The target is an ankyrin repeat domain-containing protein from Mytilus galloprovincialis.

Target sequence: MSFITELKLKMISSRKKLVLRKYQAQDEKTFNRNSIDYDIFLQLMKAINVCNFELAKLLLTSDIVNAQDASGATPIIAACRNCPRDKENEGIVFVDFLINKGAFLDLYDNNKKTAYDFAENNGLHNIKTHIALASNYQAVQQCF

Starting antibody Fv, numbered sequentially along each chain: VH: QVQLQESGPGLVAPSQSLSITCTVSGFSRTLYFDNWVRQPPGKGLEWLGMILRSGSTNYNSALKSRLSISKDNSKSQVFLKMNSLHTDDTARYYCARFGLVSGSYWGQGTTVTVSS VL: DIVLTQSPASLSASVGETVTITCRASGNVNNFLAWYQQKQGKSPQLLVYYASYLEDGVPSRFSGSGSGTQYSLKINSLQPDDFGSYYCQHRSELSWTFGGGTKLEIK

This is the structural model for those sequences.
């Protein structure tokens, strides 16, 4: 347990620093607020926020899969936050797509909430199960 | 791109053990479950068991006492062992990687015949 | 283990017909259900995942539906290439068993 927890913390710290450097550098060289990548990210998050997961899949790239908006939300956090229970079937397919594109499952929004926290609070049981399995399947004996 | 390849003994005597190796290349997904599936001649698919990246295993309840699945992550290999073979264990044995929601990657399968 | 019961076990149909294959689970599989096509001498190929989503490259004449314990695969306008065996598989719980199969033969 402590080894896996330590590994996750190292992954979070390194990836968080990379994402923050990417946003800070965007005004100067590689990613700015008026760049095509930033515009794509805004459109991606708008699509997710209204549960247009078909459009969101088309907009997603590996460069933006872990980007954070002003609220600290990543695409997977936004998907779990905004998906209603009657759209969970569409939501889990999109969450699965994000996971396969390398979405980090342990990043927090500005209110210290993860994608798992939102899935749990919103009663998204299949999504919650998928996230839990993806997060811990290497380290934890499977209870299911 | 993605390749799974089974390597097994071909012919094995009853009461002996079967060992099959699955070698995986070109795979890049972060979440996957390594599975073994068999198919007796002219019959359907029978799930044997899985091993998670962590090493945890789950087996078909009817065969559990005779099965052992293991792996070597450094060589990208997954192993199936089955003890106390019967002629009814004659089948094509597949390794496969599945995701929970999507994702299905199969080897070509290797035929194992259990005969005197 | 959850048991999947497919029906029919075999089916004869002509090119251009529409057929439906059913899969009933002994417990709720929560849409974690896949459909496969297997041609003679080949490995199974994924057609449908999560009950109703088509794998990339699968023709739209295939469709999956259902929920809970009852699932179906429908094939519209059968083509010669569609004859073979079909299997459902659940991916609920960590015991990912298959249905008994349906053999689809040309009439």
């Amino acid at each position: 347990m402590s080894f896996i927890t330590e590994l996750k913390l190292k992954m979070i710290s390194s990836r968080k620093k990379l994402v923050l450097r990417k946003y800070q550098a965007q005004d100067e060289k590689t990613f700015n607020r008026n760049s095509i990548d930033y515009d794509i990210f805004l459109q991606l998050m708008k699509a997710i926020n209204v549960c247009n997961f078909e459009l969101a899949k088309l907009l997603l790239t590996s460069d933006i899969v872990n980007a954070q908006d002003a609220s600290g939300a990543t695409p997977i956090i936004a998907a779990c936050r905004n998906c209603p229970r009657d759209k969970e079937n569409e939501g889990i397919v999109f969450v699965d797509f994000l996971i396969n594109k390398g979405a980090f499952l342990d990043l927090y929004d500005n209110n210290k909430k993860t994608a798992y926290d939102f899935a749990e609070n919103n009663g998204l049981h299949n999504i919650k199960t998928h996230i839990a399995l993806a997060s811990n399947y290497q380290a934890v004996q499977q209870c299911f | 791109q993605v390749q799974l390849q089974e390597s097994g003994p071909g012919l094995v005597a009853p009461s002996q053990s079967l060992s099959i190796t699955c070698t995986v290349s070109g795979f890049s997904r972060t979440l996957y479950f390594d599975n073994w599936v068999r198919q007796p001649p002219g019959k359907g698919l029978e799930w044997l068991g899985m091993i998670l990246r962590s090493g945890s295993t789950n087996y078909n309840s009817a065969l559990k006492s005779r099965l052992s699945i293991s792996k070597d992550n450094s060589k990208s290999q997954v192993f199936l062992k089955m003890n106390s073979l019967h002629t009814d264990d004659t089948a094509r044995y597949y390794c496969a990687r599945f995701g929970l929601v999507s994702g299905s990657y199969w080897g070509q399968g290797t035929t194992v015949t259990v005969s005197s | 283990d959850i048991v999947l019961t497919q029906s029919p076990a075999s089916l004869s149909a002509s090119v251009g017909e529409t057929v439906t294959i059913t899969c009933r689970a002994s417990g709720n599989v929560n849409n974690f259900l896949a459909w496969y096509q297997q041609k003679q001498g080949k490995s199974p190929q994924l057609l449908v995942y999560y009950a109703s989503y088509l794998e990339d490259g699968v023709p739209s004449r295939f469709s999956g539906s259902g929920s809970g314990t009852q699932y179906s695969l429908k094939i519209n306008s059968l083509q010669p290439d569609d004859f073979g065996s079909y299997y459902c598989q659940h991916r609920s719980e960590l015991s990912w068993t298959f249905g008994g199969g349906t053999k689809l033969e040309i009439k």

All structures and outcomes here come from computer prediction, and real binding may differ.

What happens with alanine in place of VH Ser54, glycine in place of VH Ser56 and histidine in place of VL Tyr49? Predicted binding is weaker, so the starting design remains the current lead. In CDR-H2, Ala54 fits closer to target Val140, while position 56 makes no lasting contact either way. Framework His49 only grazes target Val93, where tyrosine packed, and VL Tyr50 loses its hydrogen bond to target Asn89. These VL losses may be responsible, but no change is tested alone.

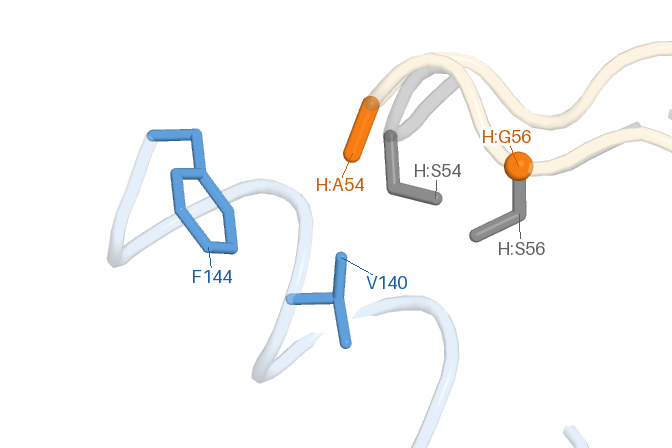
Alanine in place of VH Ser54 and glycine in place of VH Ser56 near target Val140 and Phe144, with old side chains gray (overlaid on the new pose), new ones orange and target residues blue. Dashes in these pictures mark polar contacts in a single prediction; the text follows the consensus of the predictions, so the two can differ.

How does aspartate in place of VL Glu93 fare? It is predicted to diminish binding sharply, leaving no reliable pose. This CDR-L3 glutamate has no steady hold on the target, so contacts do not explain why shortening it matters.

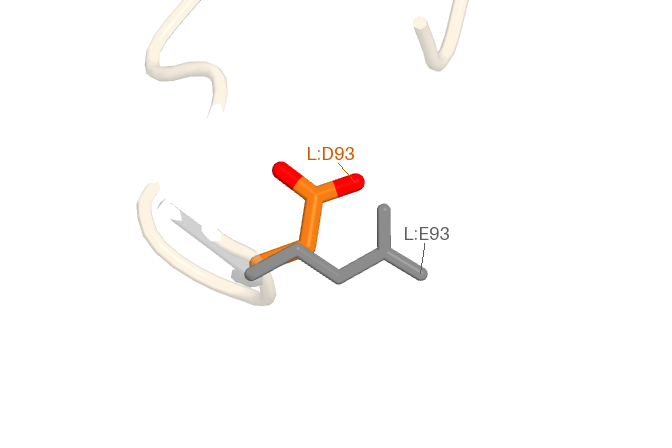
Aspartate in place of VL Glu93, overlaid on the earlier pose.

What does glutamine in place of VH Arg53 do? Predicted binding is essentially unchanged, and arginine stays. Either CDR-H2 side chain lies against target Tyr137, suggesting that this contact needs no positive charge.

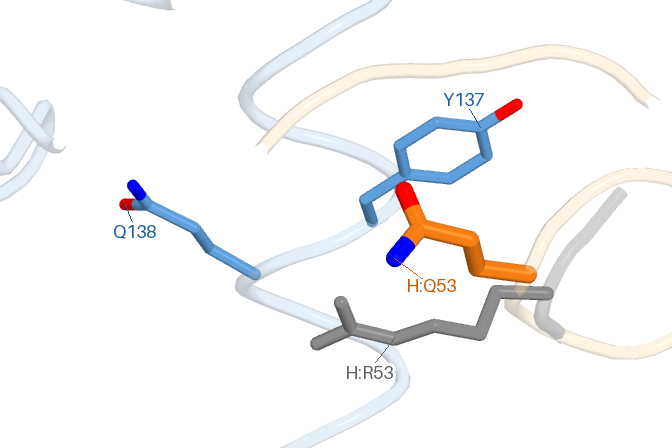
Glutamine in place of VH Arg53, with target Tyr137 and Gln138.

What if that glutamine comes with phenylalanine in place of VH Leu31 and asparagine in place of VH Ser54? The combination is expected to enhance affinity and becomes the current lead. In CDR-H1, leucine touched target Ala134 and Tyr137, whereas the broader ring spans Ile99, His130, Leu133 and Ala134, a largely nonpolar helical surface. VH Gln53 now hydrogen-bonds to target Tyr137, and VH Asn54 to the backbone of target Asn136. This trial alone cannot divide the credit.

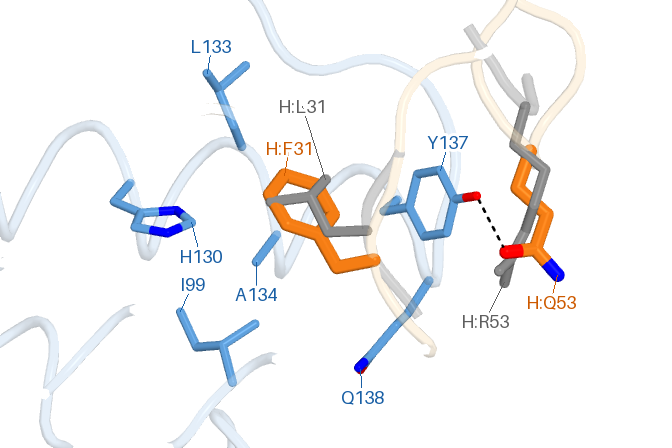
Phenylalanine in place of VH Leu31 and glutamine in place of VH Arg53, with target Ile99, His130, Leu133, Ala134, Tyr137 and Gln138.

How about histidine in place of VL Tyr50? This CDR-L2 change is predicted to diminish binding and is dropped. Tyrosine packs against target Asn89 and Ile92 and hydrogen-bonds to Asn89 and Asn126. Histidine keeps the packing and adds target Val93, but loses the Asn126 bond, perhaps because it is shorter, and the pose shifts.

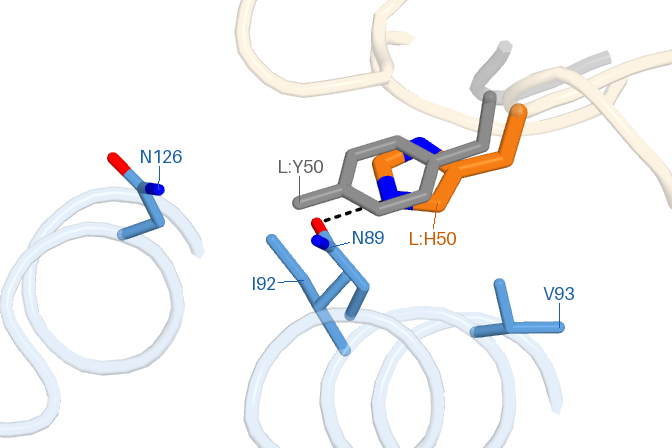
Histidine in place of VL Tyr50, with target Asn89, Ile92, Val93 and Asn126.

What follows from leucine in place of VH Phe33, glycine in place of VH Ser56 and alanine in place of VH Ser102? Together they are expected to reduce affinity, so the current lead stands. Leu33 in CDR-H1 loses the ring's contact with target Leu133, and Gly56 stays uninvolved. In CDR-H3, Ala102 lacks serine's hydroxyl and bonds to target Asp96 through its backbone instead. Either the missing ring or the missing hydroxyl could matter.

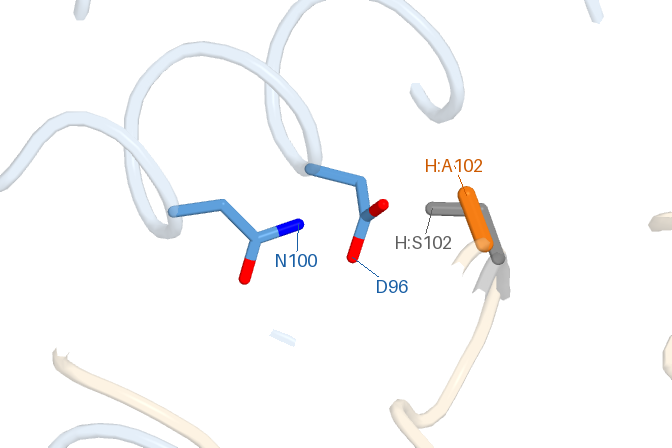
Alanine in place of VH Ser102, with target Asp96 and Asn100.

What does leucine in place of VH Phe31 do by itself? Predicted binding is weaker, and phenylalanine stays. Leucine touches target Ala134 and Tyr137 but gives up Ile99, His130 and Leu133. The pose moves, and a new salt bridge from VH Arg29 to target Asp96 does not compensate. This reversal isolates the ring's contribution, which probably lies in its wider coverage.

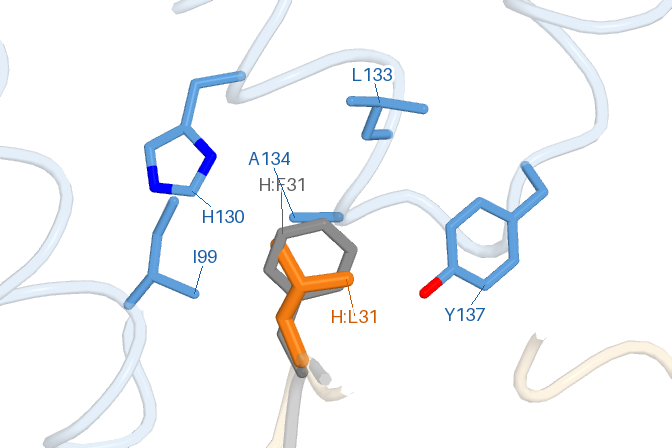
Leucine in place of VH Phe31, with target Ile99, His130, Leu133, Ala134 and Tyr137.

What comes of proline in place of VH Ser28? It is predicted to boost binding and joins the current lead. Neither residue steadily touches the target, and VH Thr30 even loses its hydrogen bond to the backbone of target Ile99. Proline may stiffen CDR-H1 in a useful shape, but the contacts offer no explanation.

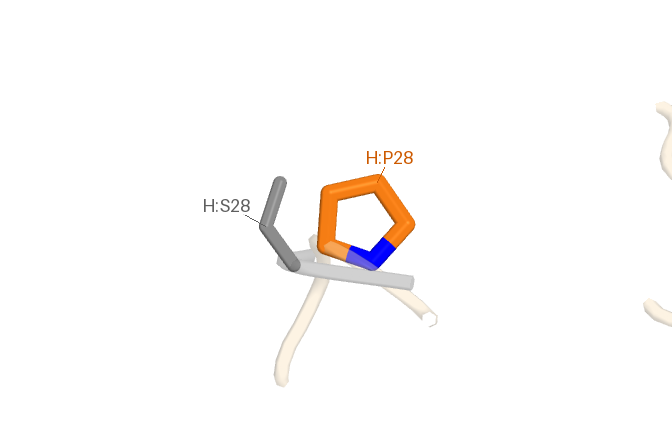
Proline in place of VH Ser28.

What about proline in place of VH Arg29, leucine in place of VH Phe31 and serine in place of VH Asn54? Predicted binding is much weaker, with no dependable pose, and the set is discarded. In the current lead, Arg29 rests on target Asn100, Phe31 covers its helical patch and Asn54 meets target Val140. Leucine was already unfavorable alone, but each change's share here is unknown.

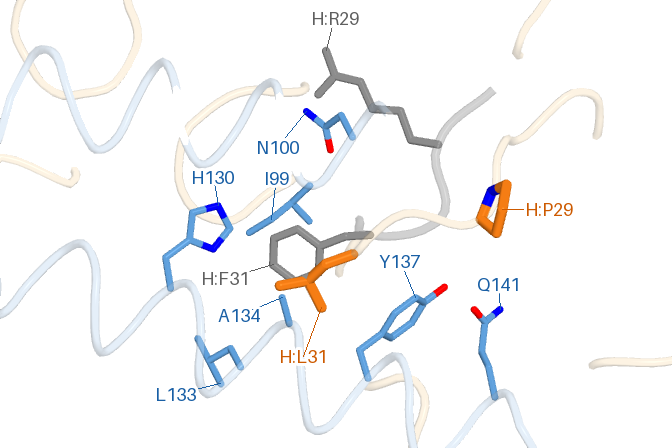
Leucine in place of VH Phe31 and proline in place of VH Arg29, with target Ile99, Asn100, His130, Leu133, Ala134, Tyr137 and Gln141.

How does arginine in place of VL Asn30 fare? Predicted binding is stronger, and the change is carried forward. Asparagine at this CDR-L1 position offered only a backbone hydrogen bond to target Asn126. Arginine keeps it, packs against target His125 and Asn126, and hydrogen-bonds to His125, Asn126 and Thr129. Its length and hydrogen-donating tip appear to suit this polar stretch of helix.

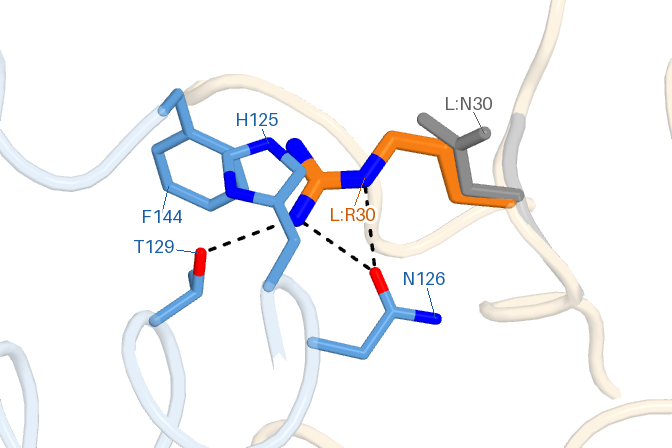
Arginine in place of VL Asn30, with target His125, Asn126, Thr129 and Phe144.

What happens with lysine in place of VH Phe33? The change is expected to reduce affinity and is not kept. Lysine still touches target Leu133, but the pose shifts, pulling VH Phe31 off target His130 and Leu133 and VH Arg29 off target Asn100. A flexible, charged chain probably supports this nonpolar region less well than a ring.

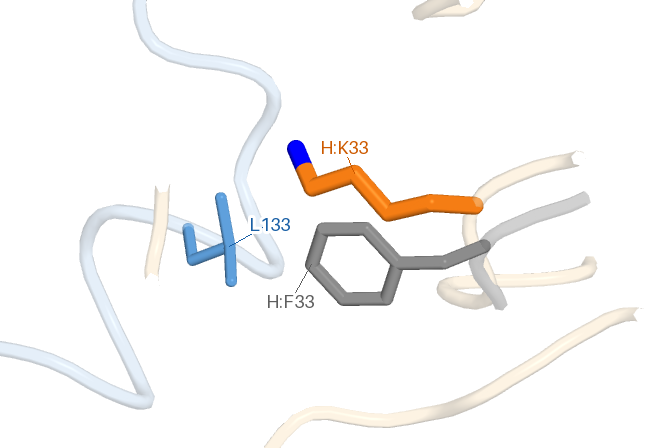
Lysine in place of VH Phe33, with target Leu133.

What results from isoleucine in place of VH Val101, histidine in place of VL Arg30 and aspartate in place of VL Ser92? They are predicted to diminish binding greatly, and the current lead holds. Ile101 in CDR-H3 keeps target Asp96 and His130 but loses Ile92. His30 retains only the backbone bond to target Asn126, and Asp92 in CDR-L3 loses serine's faint contact with target Phe144. In the altered pose, VH Phe31 and Phe33 both leave target Leu133. No single change can be blamed.

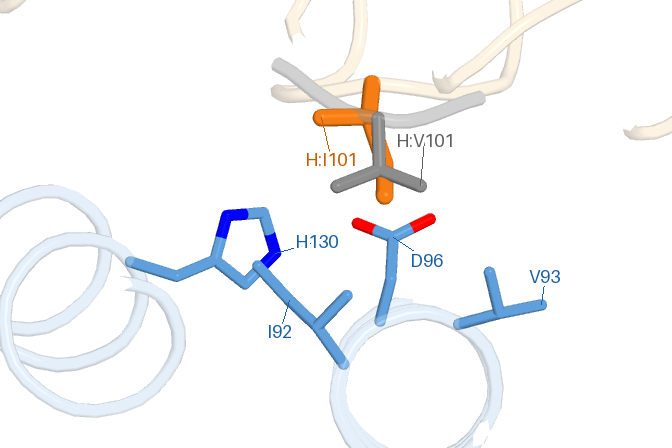
Isoleucine in place of VH Val101, with target Ile92, Val93, Asp96 and His130.

What does phenylalanine in place of VL Tyr50 do? Predicted binding is far weaker, so tyrosine stays. The ring still packs against target Asn89 and Ile92 and adds Val93, but without a hydroxyl it cannot bond to Asn89 or Asn126. VL Arg30 also loses its backbone bond to target Asn126. Histidine kept the Asn89 bond and cost less, suggesting that hydrogen bonding is central here.

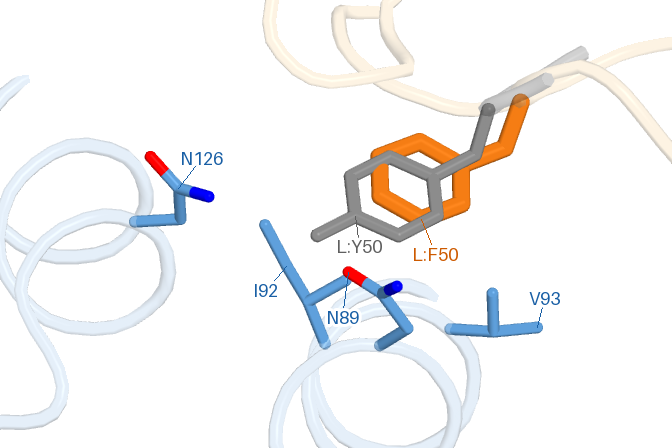
Phenylalanine in place of VL Tyr50, with target Asn89, Ile92, Val93 and Asn126.

And tyrosine in place of VL Arg30? It is expected to reduce affinity, and arginine remains. Like asparagine and histidine, tyrosine makes only the backbone bond to target Asn126. The pose shifts and VL Leu94 leaves target Val140. Bulk evidently cannot replace arginine's flexible, polar reach.

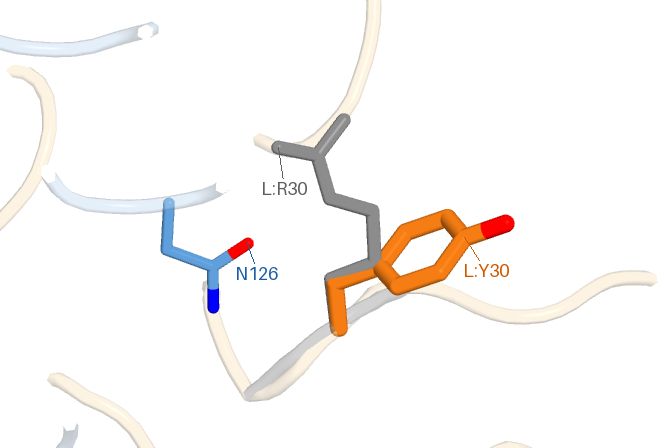
Tyrosine in place of VL Arg30, with target Asn126 and the old binder overlaid on the new pose.

What comes of methionine in place of VL Arg91? Predicted binding is much weaker, and the change is dropped. This CDR-L3 arginine only brushes target Phe144, and methionine makes no steady contact. Yet the binder repositions, losing contacts from VH Phe33 to target Leu133, VH Leu100 to target Thr129 and VH Ser102 to target Asn100. Arginine may help shape the binding loops, since its direct contact explains little.

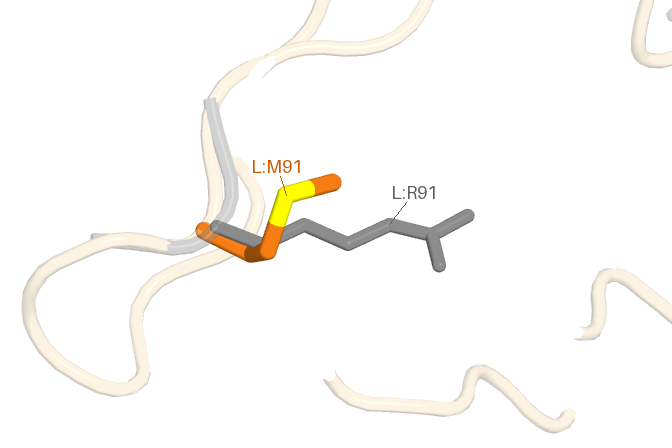
Methionine in place of VL Arg91, with the old binder overlaid on the new pose.

The best design overall carries VH Pro28, Phe31, Gln53 and Asn54 with VL Arg30. Its predicted binding is far stronger than the starting design's, and its interface is modelled with confidence.

Final design: VH: QVQLQESGPGLVAPSQSLSITCTVSGFPRTFYFDNWVRQPPGKGLEWLGMILQNGSTNYNSALKSRLSISKDNSKSQVFLKMNSLHTDDTARYYCARFGLVSGSYWGQGTTVTVSS VL: DIVLTQSPASLSASVGETVTITCRASGNVRNFLAWYQQKQGKSPQLLVYYASYLEDGVPSRFSGSGSGTQYSLKINSLQPDDFGSYYCQHRSELSWTFGGGTKLEIK

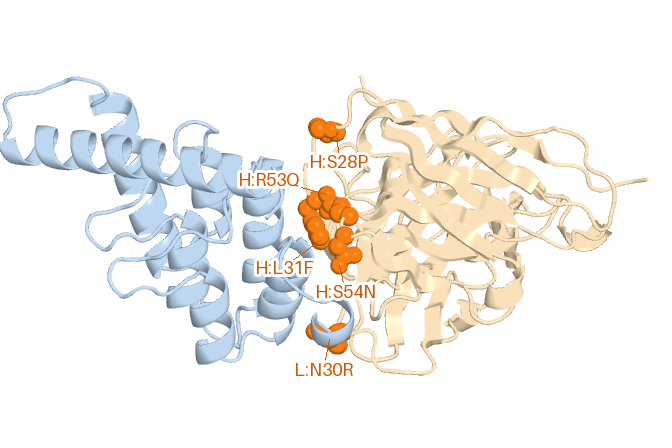
The whole final complex, with the target pale blue, the binder pale orange and side chains that differ from the start as orange spheres.

Against this target, the predictions favor nonpolar packing flanked by well-placed hydrogen bonds. Aromatic rings at VH 31 and 33 suit the surface around target Leu133, joined by VH Leu100, while VH Val101 and VL Phe32 cover target Ile92. The polar side favors tyrosine at VL 50 to link target Asn89 and Asn126, and arginine at VL 30 to reach target His125, Asn126 and Thr129. VH Ser102 bonds to target Asp96 and Asn100, and VL Leu94 covers target Val140, Gln141 and Phe144, though neither is tested alone. Proline is favored at VH 28, while VH 53 accepts arginine or glutamine.

The predictions argue against leucine at VH 31, lysine at VH 33, histidine or phenylalanine at VL 50, and giving up VL Arg30. They also favor keeping VL Arg91 and Glu93, where changes are costly despite little or no direct contact with the target.